A binder for this site on the GIY-YIG domain-containing protein from the Patescibacteria group had to reconcile charge with grease. The target presented basic side chains at several points and an acidic one among them, alongside tyrosine rings and an exposed hydrophobic patch on a helix. Each effect described here came from computed structures and computed binding, and none was confirmed by experiment.

The target sequence was: MDKKYYVYIVRCADNTYYTGYTINLKNREAKHNKGEGAKYTKQRRPVKIVYSEKFKTINEAMKREAQIKSWPRSKKEELIN

The starting binder, a nanobody, was: QVQLVESGGGLVQAGASLRLSCAASGSIDDDDDNLMGWYRQAPGKQRELVAAIELGDDKTNYADSVKGRFTISRDRAKNMVYLQMNSLKPEDTAVYYCNFRDMSTGEDENSWGQGTQVTVSS

Predicted structure:
Amino acid sequence: MDKKYYVYIVRCADNTYYTGYTINLKNREAKHNKGEGAKYTKQRRPVKIVYSEKFKTINEAMKREAQIKSWPRSKKEELIN
Amino acid sequence: QVQLVESGGGLVQAGASLRLSCAASGSIDDDDDNLMGWYRQAPGKQRELVAAIELGDDKTNYADSVKGRFTISRDRAKNMVYLQMNSLKPEDTAVYYCNFRDMSTGEDENSWGQGTQVTVSS
């Protein structure tokens, strides 16, 4: 009943980042590494989740995801480190 | 690519009901992270989420401003998503867009319809 939503950042094999949304971090990471997660990550496997945030509502998660996607690499690294 | 076509908008008086329909063409993947839903954009405002269905388990989500008045539903066999809008208010006036968010094959690829105008007069 208390479903949770996650915004996450993966580090790709070429050291680029991909920001996404999921209801299950472990399953989403596995899907990325199977090439079923995203077009960006498929060609940059393996990937590893290096940051995540949890939200109670999908609306909050989607707003945060959009915010993080708009950030330059240096700002994303502040969040990760 | 999924194509989305909205219908059902119109001009109505406050307190009336409308039912919006969204016909999807193409394959809809029911990945647990995929969403279908409705957004709206009023003049001078940012587009906002109105209602969404999570495709893995059909869980519904609503903006606080529409809870109890709007109901989103899906007909998987017809590849349709509906928004039943009851007790409409002038502040519901907006262009309503159907949206499909595909997290399983196209990353953040959102498919959007062309929009349907809903105008609620006082």
């Amino acid at each position: 009943m208390d479903k949770k939503y996650y915004v996450y950042i993966v580090r790709c094999a070429d050291n680029t980042y991909y920001t996404g949304y999921t209801i299950n971090l472990k399953n989403r990471e596995a899907k990325h590494n199977k090439g079923e997660g995203a077009k960006y990550t498929k060609q940059r496997r393996p990937v590893k989740i290096v940051y995540s945030e949890k939200f109670k509502t999908i609306n909050e998660a989607m707003k945060r995801e959009a915010q993080i996607k708009s950030w330059p690499r240096s700002k994303k690294e502040e969040l990760i480190n | 690519q999924v194509q989305l076509v909205e219908s059902g908008g119109g001009l109505v008086q406050a307190g009336a009901s409308l039912r919006l329909s969204c016909a999807a063409s193409g394959s809809i993947d029911d990945d647990d992270d995929n969403l279908m839903g409705w957004y709206r954009q009023a003049p001078g405002k940012q587009r906002e989420l109105v209602a969404a269905i999570e495709l893995g388990d059909d869980k519904t989500n609503y903006a606080d401003s529409v809870k109890g008045r709007f109901t989103i539903s899906r007909d998987r066999a017809k590849n349709m998503v509906y928004l039943q809008m009851n007790s409409l208010k002038p502040e519901d006036t907006a262009v309503y867009y159907c949206n499909f968010r595909d997290m399983s094959t196209g990353e953040d690829e959102n498919s959007w319809g062309q929009g349907t105008q809903v105008t609620v007069s006082s």

Residues are numbered sequentially along each chain, without an antibody numbering scheme. Every step mutated the incumbent, the best design up to that point, and was compared with it.

The first step was E54L in CDR2. The binder's Glu54 had packed against target Lys3, Tyr5 and Ile58, forming a salt bridge with the lysine and a hydrogen bond with the tyrosine. Predicted binding weakened, and the mutation was dropped. Leu54 touched only target Ile23, and binder Lys59 also lost its hydrogen bond to Tyr5. A hydrophobic contact apparently could not replace the carboxylate's polar pairings.

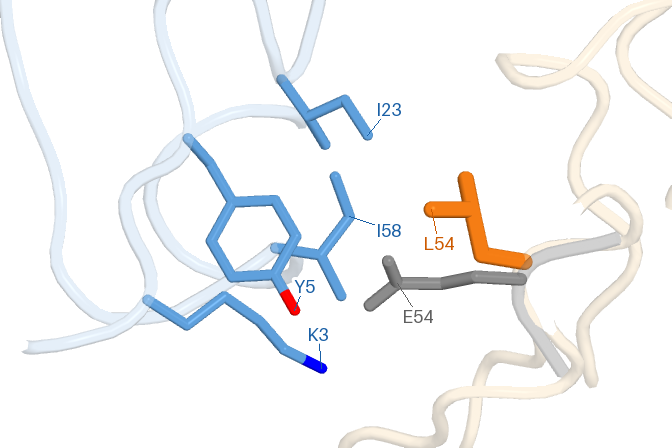
E54L is shown near target Lys3, Tyr5, Ile23 and Ile58, with the old side chain gray, the new one orange and target residues blue. The close-ups each come from a single predicted structure, whose polar contacts are dashed; the text follows the consensus of the predictions, so the two can differ.

D31I replaced a CDR1 aspartate that formed salt bridges with target Arg28 and Lys31. The variant was predicted to underperform the incumbent badly. The model could no longer place the binder with confidence, plausibly because isoleucine offered nothing to the two positive charges.

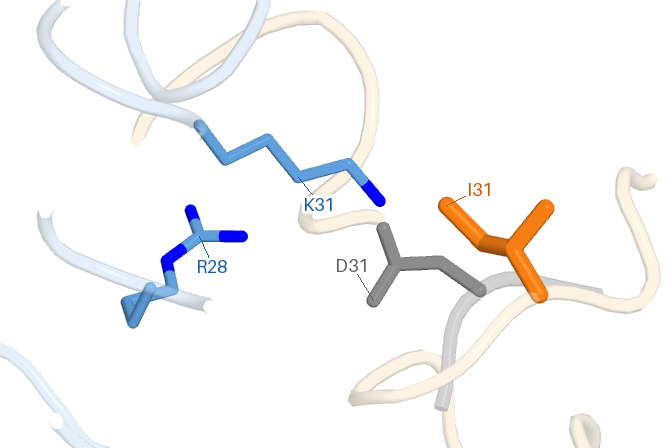
D31I is shown with target Arg28 and Lys31.

In CDR3, M103S shortened a methionine that lay against target Tyr21 and hydrogen-bonded to Arg28 through its backbone. The mutation was expected to make a tighter binder, and the variant became the incumbent. Ser103 gave up the Tyr21 contact but kept the backbone bond and added another hydrogen bond to Arg28. A polar side chain may have suited this charged neighborhood better.

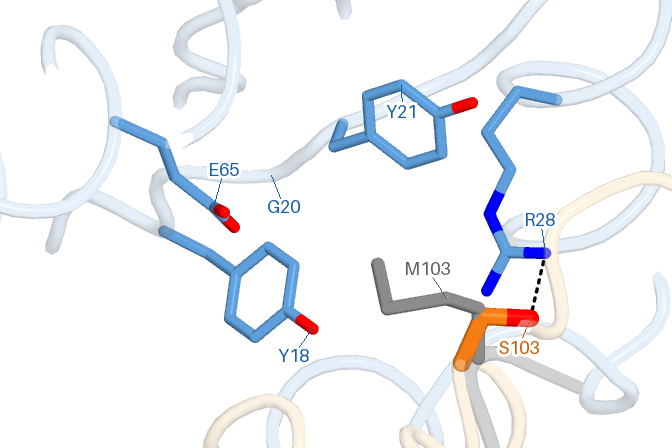
M103S is shown among target Tyr18, Tyr21, Arg28 and Glu65.

D33S altered a well-connected CDR1 residue. Asp33 had packed and hydrogen-bonded with target Thr22, bonded to the backbone of Ile23 and formed a salt bridge with Arg28. In the model, the variant performed on par with the incumbent and was not kept. The binder sat differently, with Ser33 bonding to the backbone of target Gly37 and touching Ala38. The tie therefore did not show that serine could do the aspartate's job in the original pose.

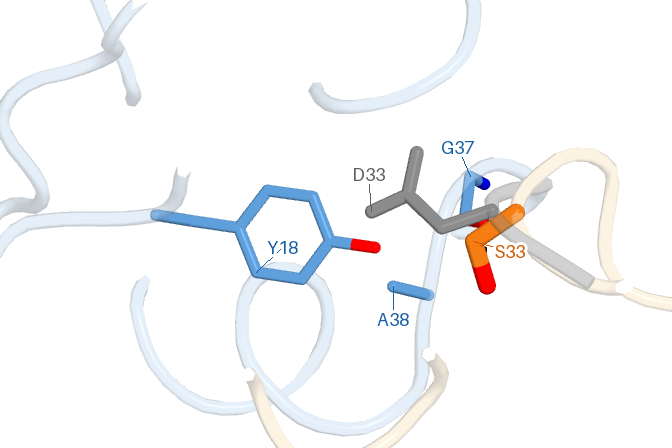
D33S is shown near target Tyr18, Gly37 and Ala38, with the old binder laid onto the new pose.

The next step combined D31Y and L35A in CDR1. Asp31 had paired with target Arg28 and Lys31, while Leu35 had rested on Ile58 and Met62. Together the mutations were predicted to be binding-neutral, and neither was retained. The pose again differed: Tyr31 lay along target residues Glu36 to Lys39 and against Lys42, while Ala35 had no stable partner. The tyrosine's new surface may have offset the losses, but the two effects could not be separated.

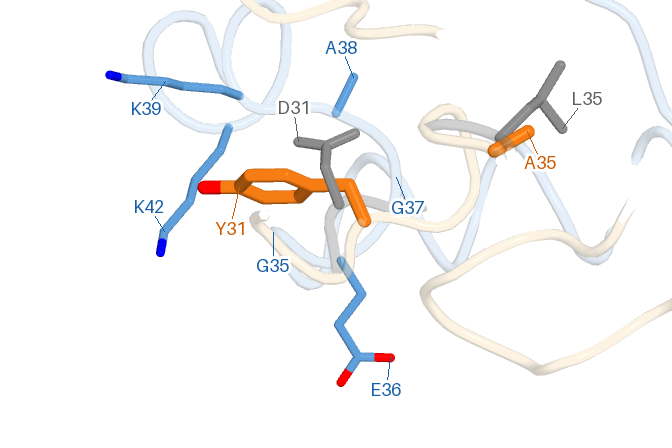
D31Y and L35A are shown with target Glu36 to Lys39 and Lys42, with the old binder laid onto the new pose.

L35F enlarged the binder's leucine over target Ile58 and Met62. The computed call was that binding went up, and this variant took over as the incumbent. Phe35 kept both partners and reached Tyr21 as well, probably covering the hydrophobic patch more fully. Elsewhere, framework Leu49 gained packing on target Ile58 and a backbone hydrogen bond to Asn59, and binder Ser104 bonded backbone to backbone with Ala38. Binder Lys59 lost its bond to Tyr5.

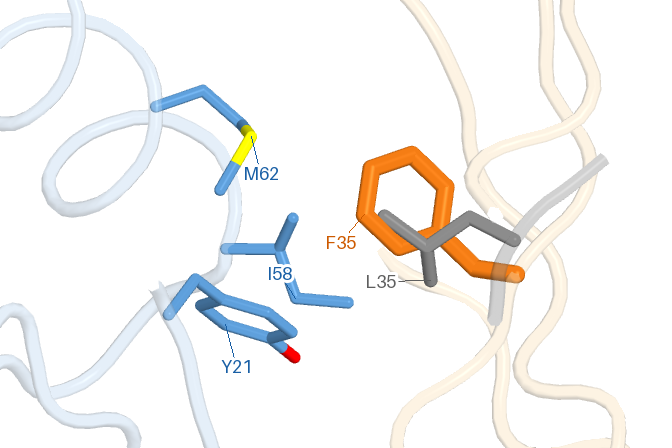
L35F is shown against target Tyr21, Ile58 and Met62.

S104A removed the hydroxyl from a CDR3 serine that touched target Gly37 and made that backbone bond with Ala38. Predicted binding was essentially unchanged, so the incumbent stayed. Ala104 only grazed target Glu36, Gly37 and Ala38. Binder Gly106 lost a backbone bond to Tyr18, while binder Glu107 was no longer near the like charge of Glu65. These changes may have been minor, or may have cancelled.

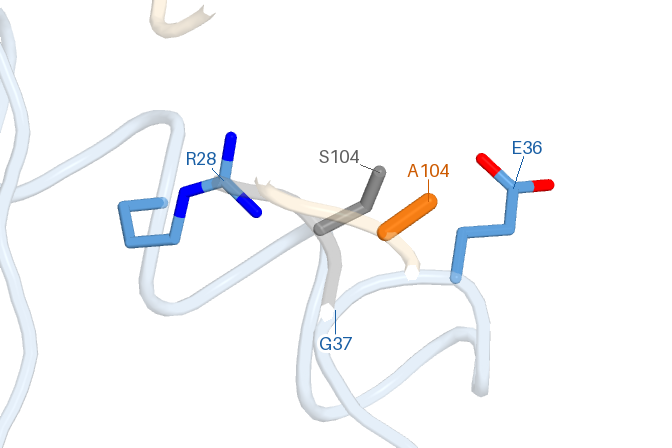
S104A is shown near target Arg28, Glu36 and Gly37.

E54D shortened the binder glutamate that engaged target Lys3, Tyr5 and Ile58 by one methylene. The variant was predicted to fall far short of the incumbent, and no reliable pose emerged. Taken with E54L, this suggested that the position needed both the carboxylate and the reach of glutamate.

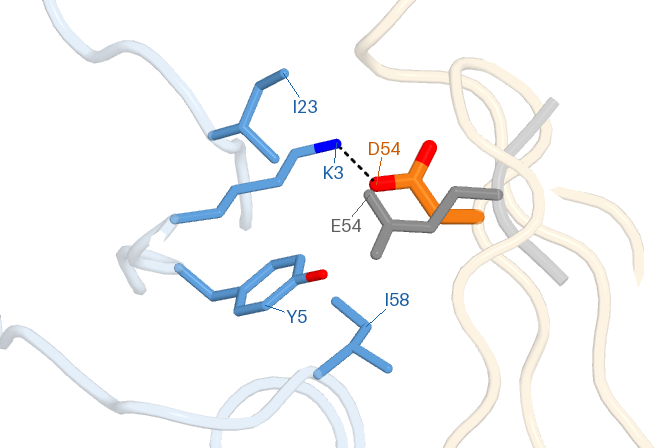
E54D is shown with target Lys3, Tyr5, Ile23 and Ile58.

K59F put an aromatic ring in place of a CDR2 lysine that lay against target Lys3. The model made this a much looser binder. Phe59 touched Lys3 and Ile23, but the pose shifted and binder Asp31 lost both its salt bridges. Binder Asp29 and Asp32 found new ones with target Lys39 and Lys31, respectively. The ring's local gain probably came at the expense of a better arrangement of CDR1.

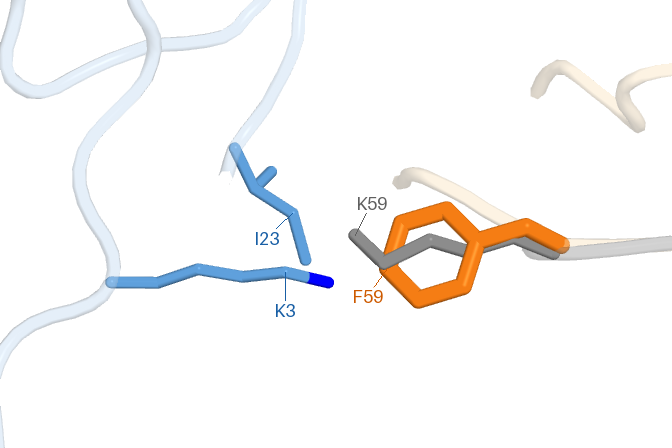
K59F is shown with target Lys3 and Ile23, with the old binder laid onto the new pose.

F35I exchanged the binder's ring on target Tyr21, Ile58 and Met62 for a branched aliphatic side chain. The variant performed worse than the incumbent in the prediction. Ile35 touched the same residues, yet binder Leu49 lost its hold on Ile58 and Asn59, and Ser104 its bond to Ala38. Those contacts had arrived with phenylalanine, so the ring's shape may have helped seat the surrounding interface.

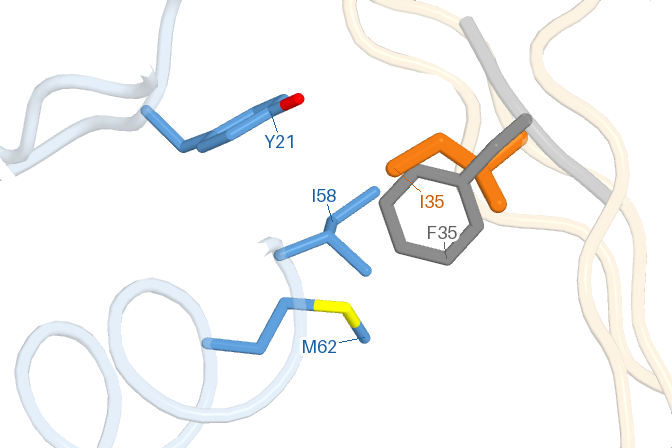
F35I is shown against target Tyr21, Ile58 and Met62.

F35V and S103G were then made together. Phe35 had covered target Tyr21, Ile58 and Met62, whereas Ser103 by now only brushed Tyr21, Arg28 and Gly37. The pair was predicted to hinder binding and was discarded. Val35 missed Tyr21, and Gly103 made little contact. Binder Thr105 gained a backbone bond to Tyr18, but the Leu49 contacts and the packing of Glu54 on Lys3 disappeared. The loss resembled that with F35I, although the glycine could have contributed.

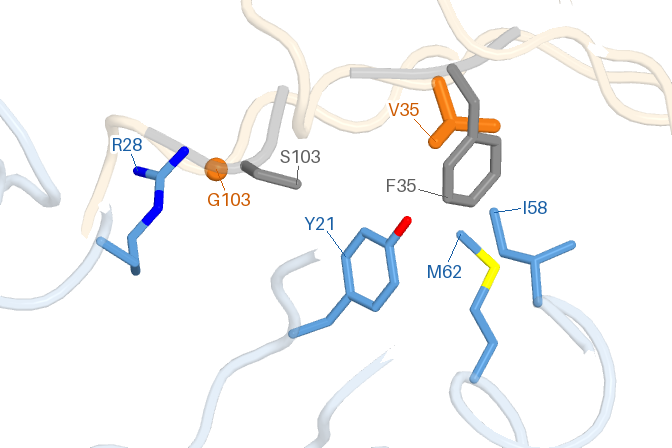
F35V and S103G are shown with target Tyr21, Arg28, Ile58 and Met62.

D33F replaced the binder aspartate held among target Thr22, Ile23 and Arg28. The computed call was that binding fell steeply, with no trustworthy placement of the binder. A bulky, uncharged ring could supply neither the hydrogen bonds nor the salt bridge, and it apparently found no alternative fit as serine had.

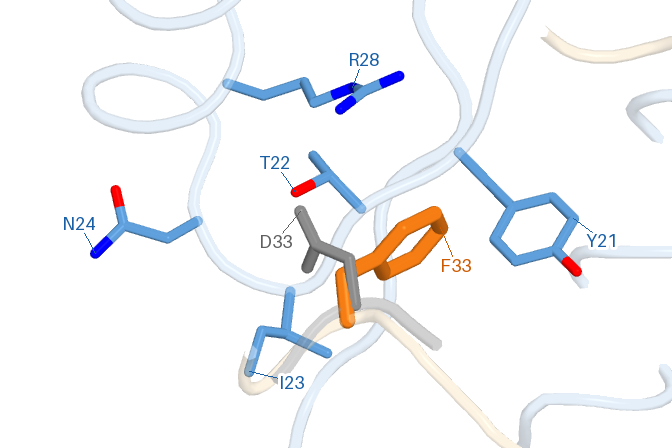
D33F is shown near target Thr22, Ile23, Asn24 and Arg28.

D33Y put tyrosine at the same position, where Asp33 bonded to target Thr22, Ile23 and Arg28. Predicted binding weakened greatly, and the pose was again uncertain. The hydroxyl offered no rescue, consistent with a ring being too large for this polar niche.

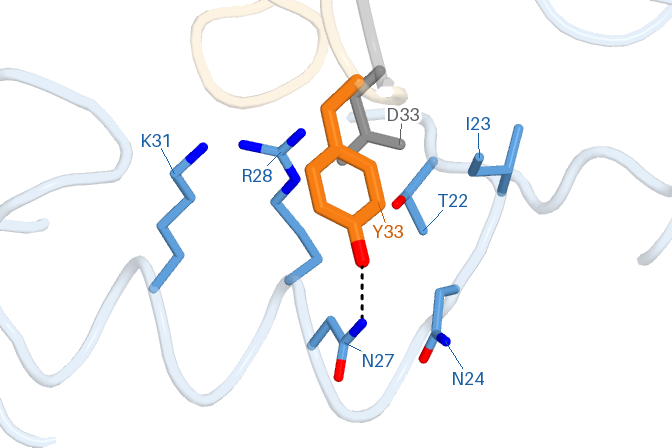
D33Y is shown near target Thr22, Ile23, Arg28 and Lys31.

G106M added a side chain to a CDR3 glycine whose backbone hydrogen-bonded to target Tyr18. The variant was predicted to trail the incumbent by a wide margin, and no dependable complex resulted. Losing that bond had been tolerated with S104A, so crowding or a disturbed loop conformation was the likelier cause.

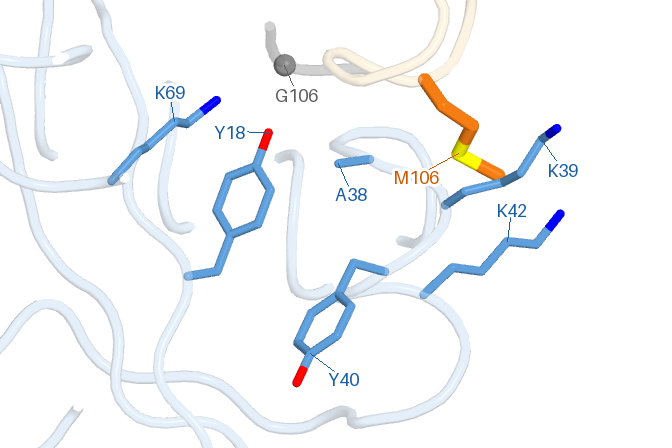
G106M is shown near target Tyr18, Ala38, Lys39 and Lys69, with the variant laid onto the earlier design's pose.

E107Q neutralized a CDR3 glutamate that packed and formed a salt bridge with target Lys69 while lying near Glu65. The modelled binder was neither tighter nor looser, and the mutation was not adopted. Gln107 made only glancing contact with target Lys39. The Asp31 salt bridge to Arg28, the Asp33 packing on Arg28 and the Ser104 bond to Ala38 were also lost. Relief of repulsion from Glu65 may have compensated, but the contacts did not fully explain the tie.

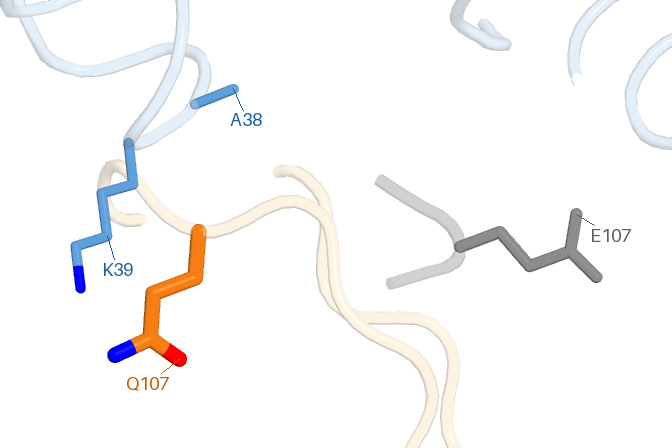
E107Q is shown near target Ala38 and Lys39, with the old binder laid onto the new pose.

R101M removed the charge from a CDR3 arginine that packed on target Met62 and formed a salt bridge with Glu65, close to Lys69. The variant performed far worse than the incumbent in the model and could not be positioned reliably. Pairing with Glu65 probably mattered more than any repulsion from Lys69.

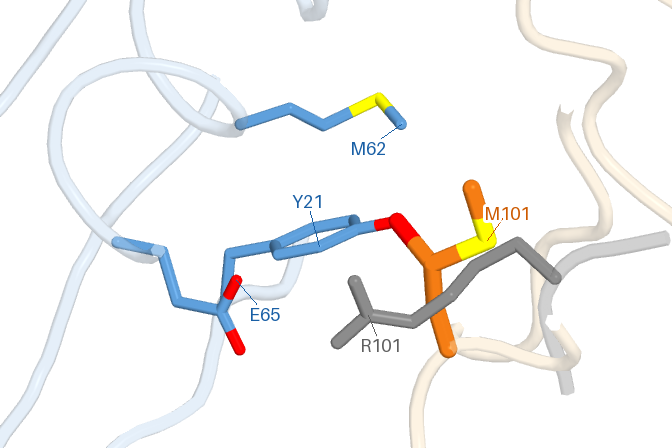
R101M is shown with target Tyr21, Met62 and Glu65.

Another step joined D33Y with D57Q. Asp33 had engaged target Thr22, Ile23 and Arg28, and Asp57 in CDR2 had formed a salt bridge with Lys3. The combination was predicted to hinder binding severely and yielded no credible pose. Since D33Y had done the same alone, the effect of D57Q remained unknown.

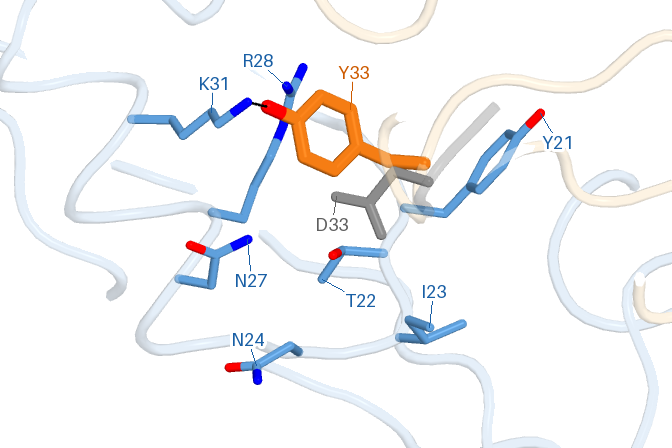
D33Y is shown among target Tyr21, Thr22, Ile23 and Arg28.

S103E and T105S were made together in CDR3. Ser103 had only light contact with target Tyr21, Arg28 and Gly37, while Thr105 bonded backbone to backbone with Gly37. The computed call was that binding rose, and both mutations were kept. Glu103 packed on Tyr21 despite the nearby charge of target Glu65, and Ser105 had no lasting contact. Binder Glu109, also near Glu65, gained a hydrogen bond to Tyr18 and a salt bridge with Lys69. Meanwhile, the backbone bonds from Ser104 and Gly106 were lost, and Glu107 was no longer close to Glu65. The gain may have come from this rearrangement of the loop, and neither mutation could be credited alone.

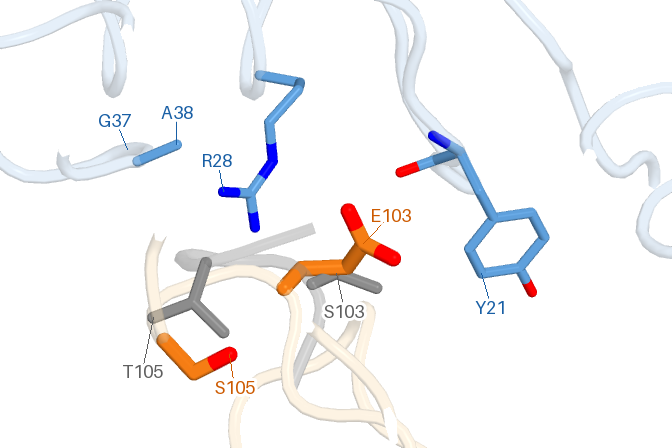
S103E and T105S are shown with target Tyr21, Arg28, Gly37 and Ala38.

That variant was the best design overall. It differed from the start by L35F, M103E and T105S, had a confidently modelled interface and was predicted to bind far better.

Its sequence was: QVQLVESGGGLVQAGASLRLSCAASGSIDDDDDNFMGWYRQAPGKQRELVAAIELGDDKTNYADSVKGRFTISRDRAKNMVYLQMNSLKPEDTAVYYCNFRDESSGEDENSWGQGTQVTVSS

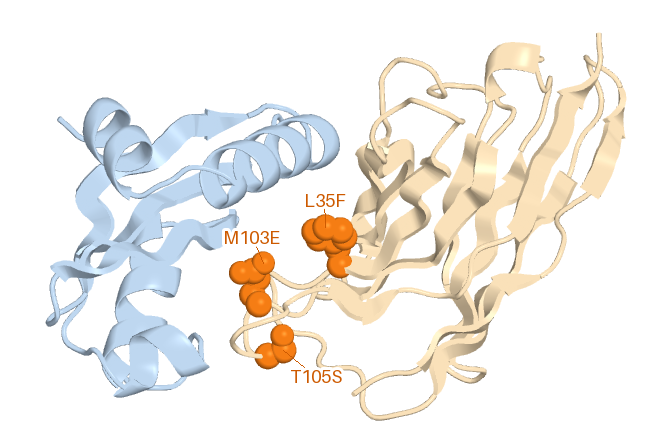
The whole final complex is shown with the target pale blue, the binder pale orange and the side chains that differ from the start as orange spheres.

For this target, the predictions favored an aromatic contact surrounded by well-placed charges. Phenylalanine was the preferred residue at binder position 35, covering target Tyr21, Ile58 and Met62, with binder Leu49 against Ile58 and Asn59. Binder Asp31 and Asp33 served the target's Arg28, Lys31 and Thr22, and their replacements only kept pace in a different pose. Target Lys3 and Tyr5 called for a full-length glutamate at binder position 54, and Glu65 for the positive charge of Arg101. Position 103 did well with serine, or with glutamate alongside Ser105, while S104A and E107Q made little difference. The changes to avoid were rings at binder positions 33 and 59, isoleucine at 31, smaller branched residues at 35, leucine or aspartate at 54, and methionine at 101 or 106.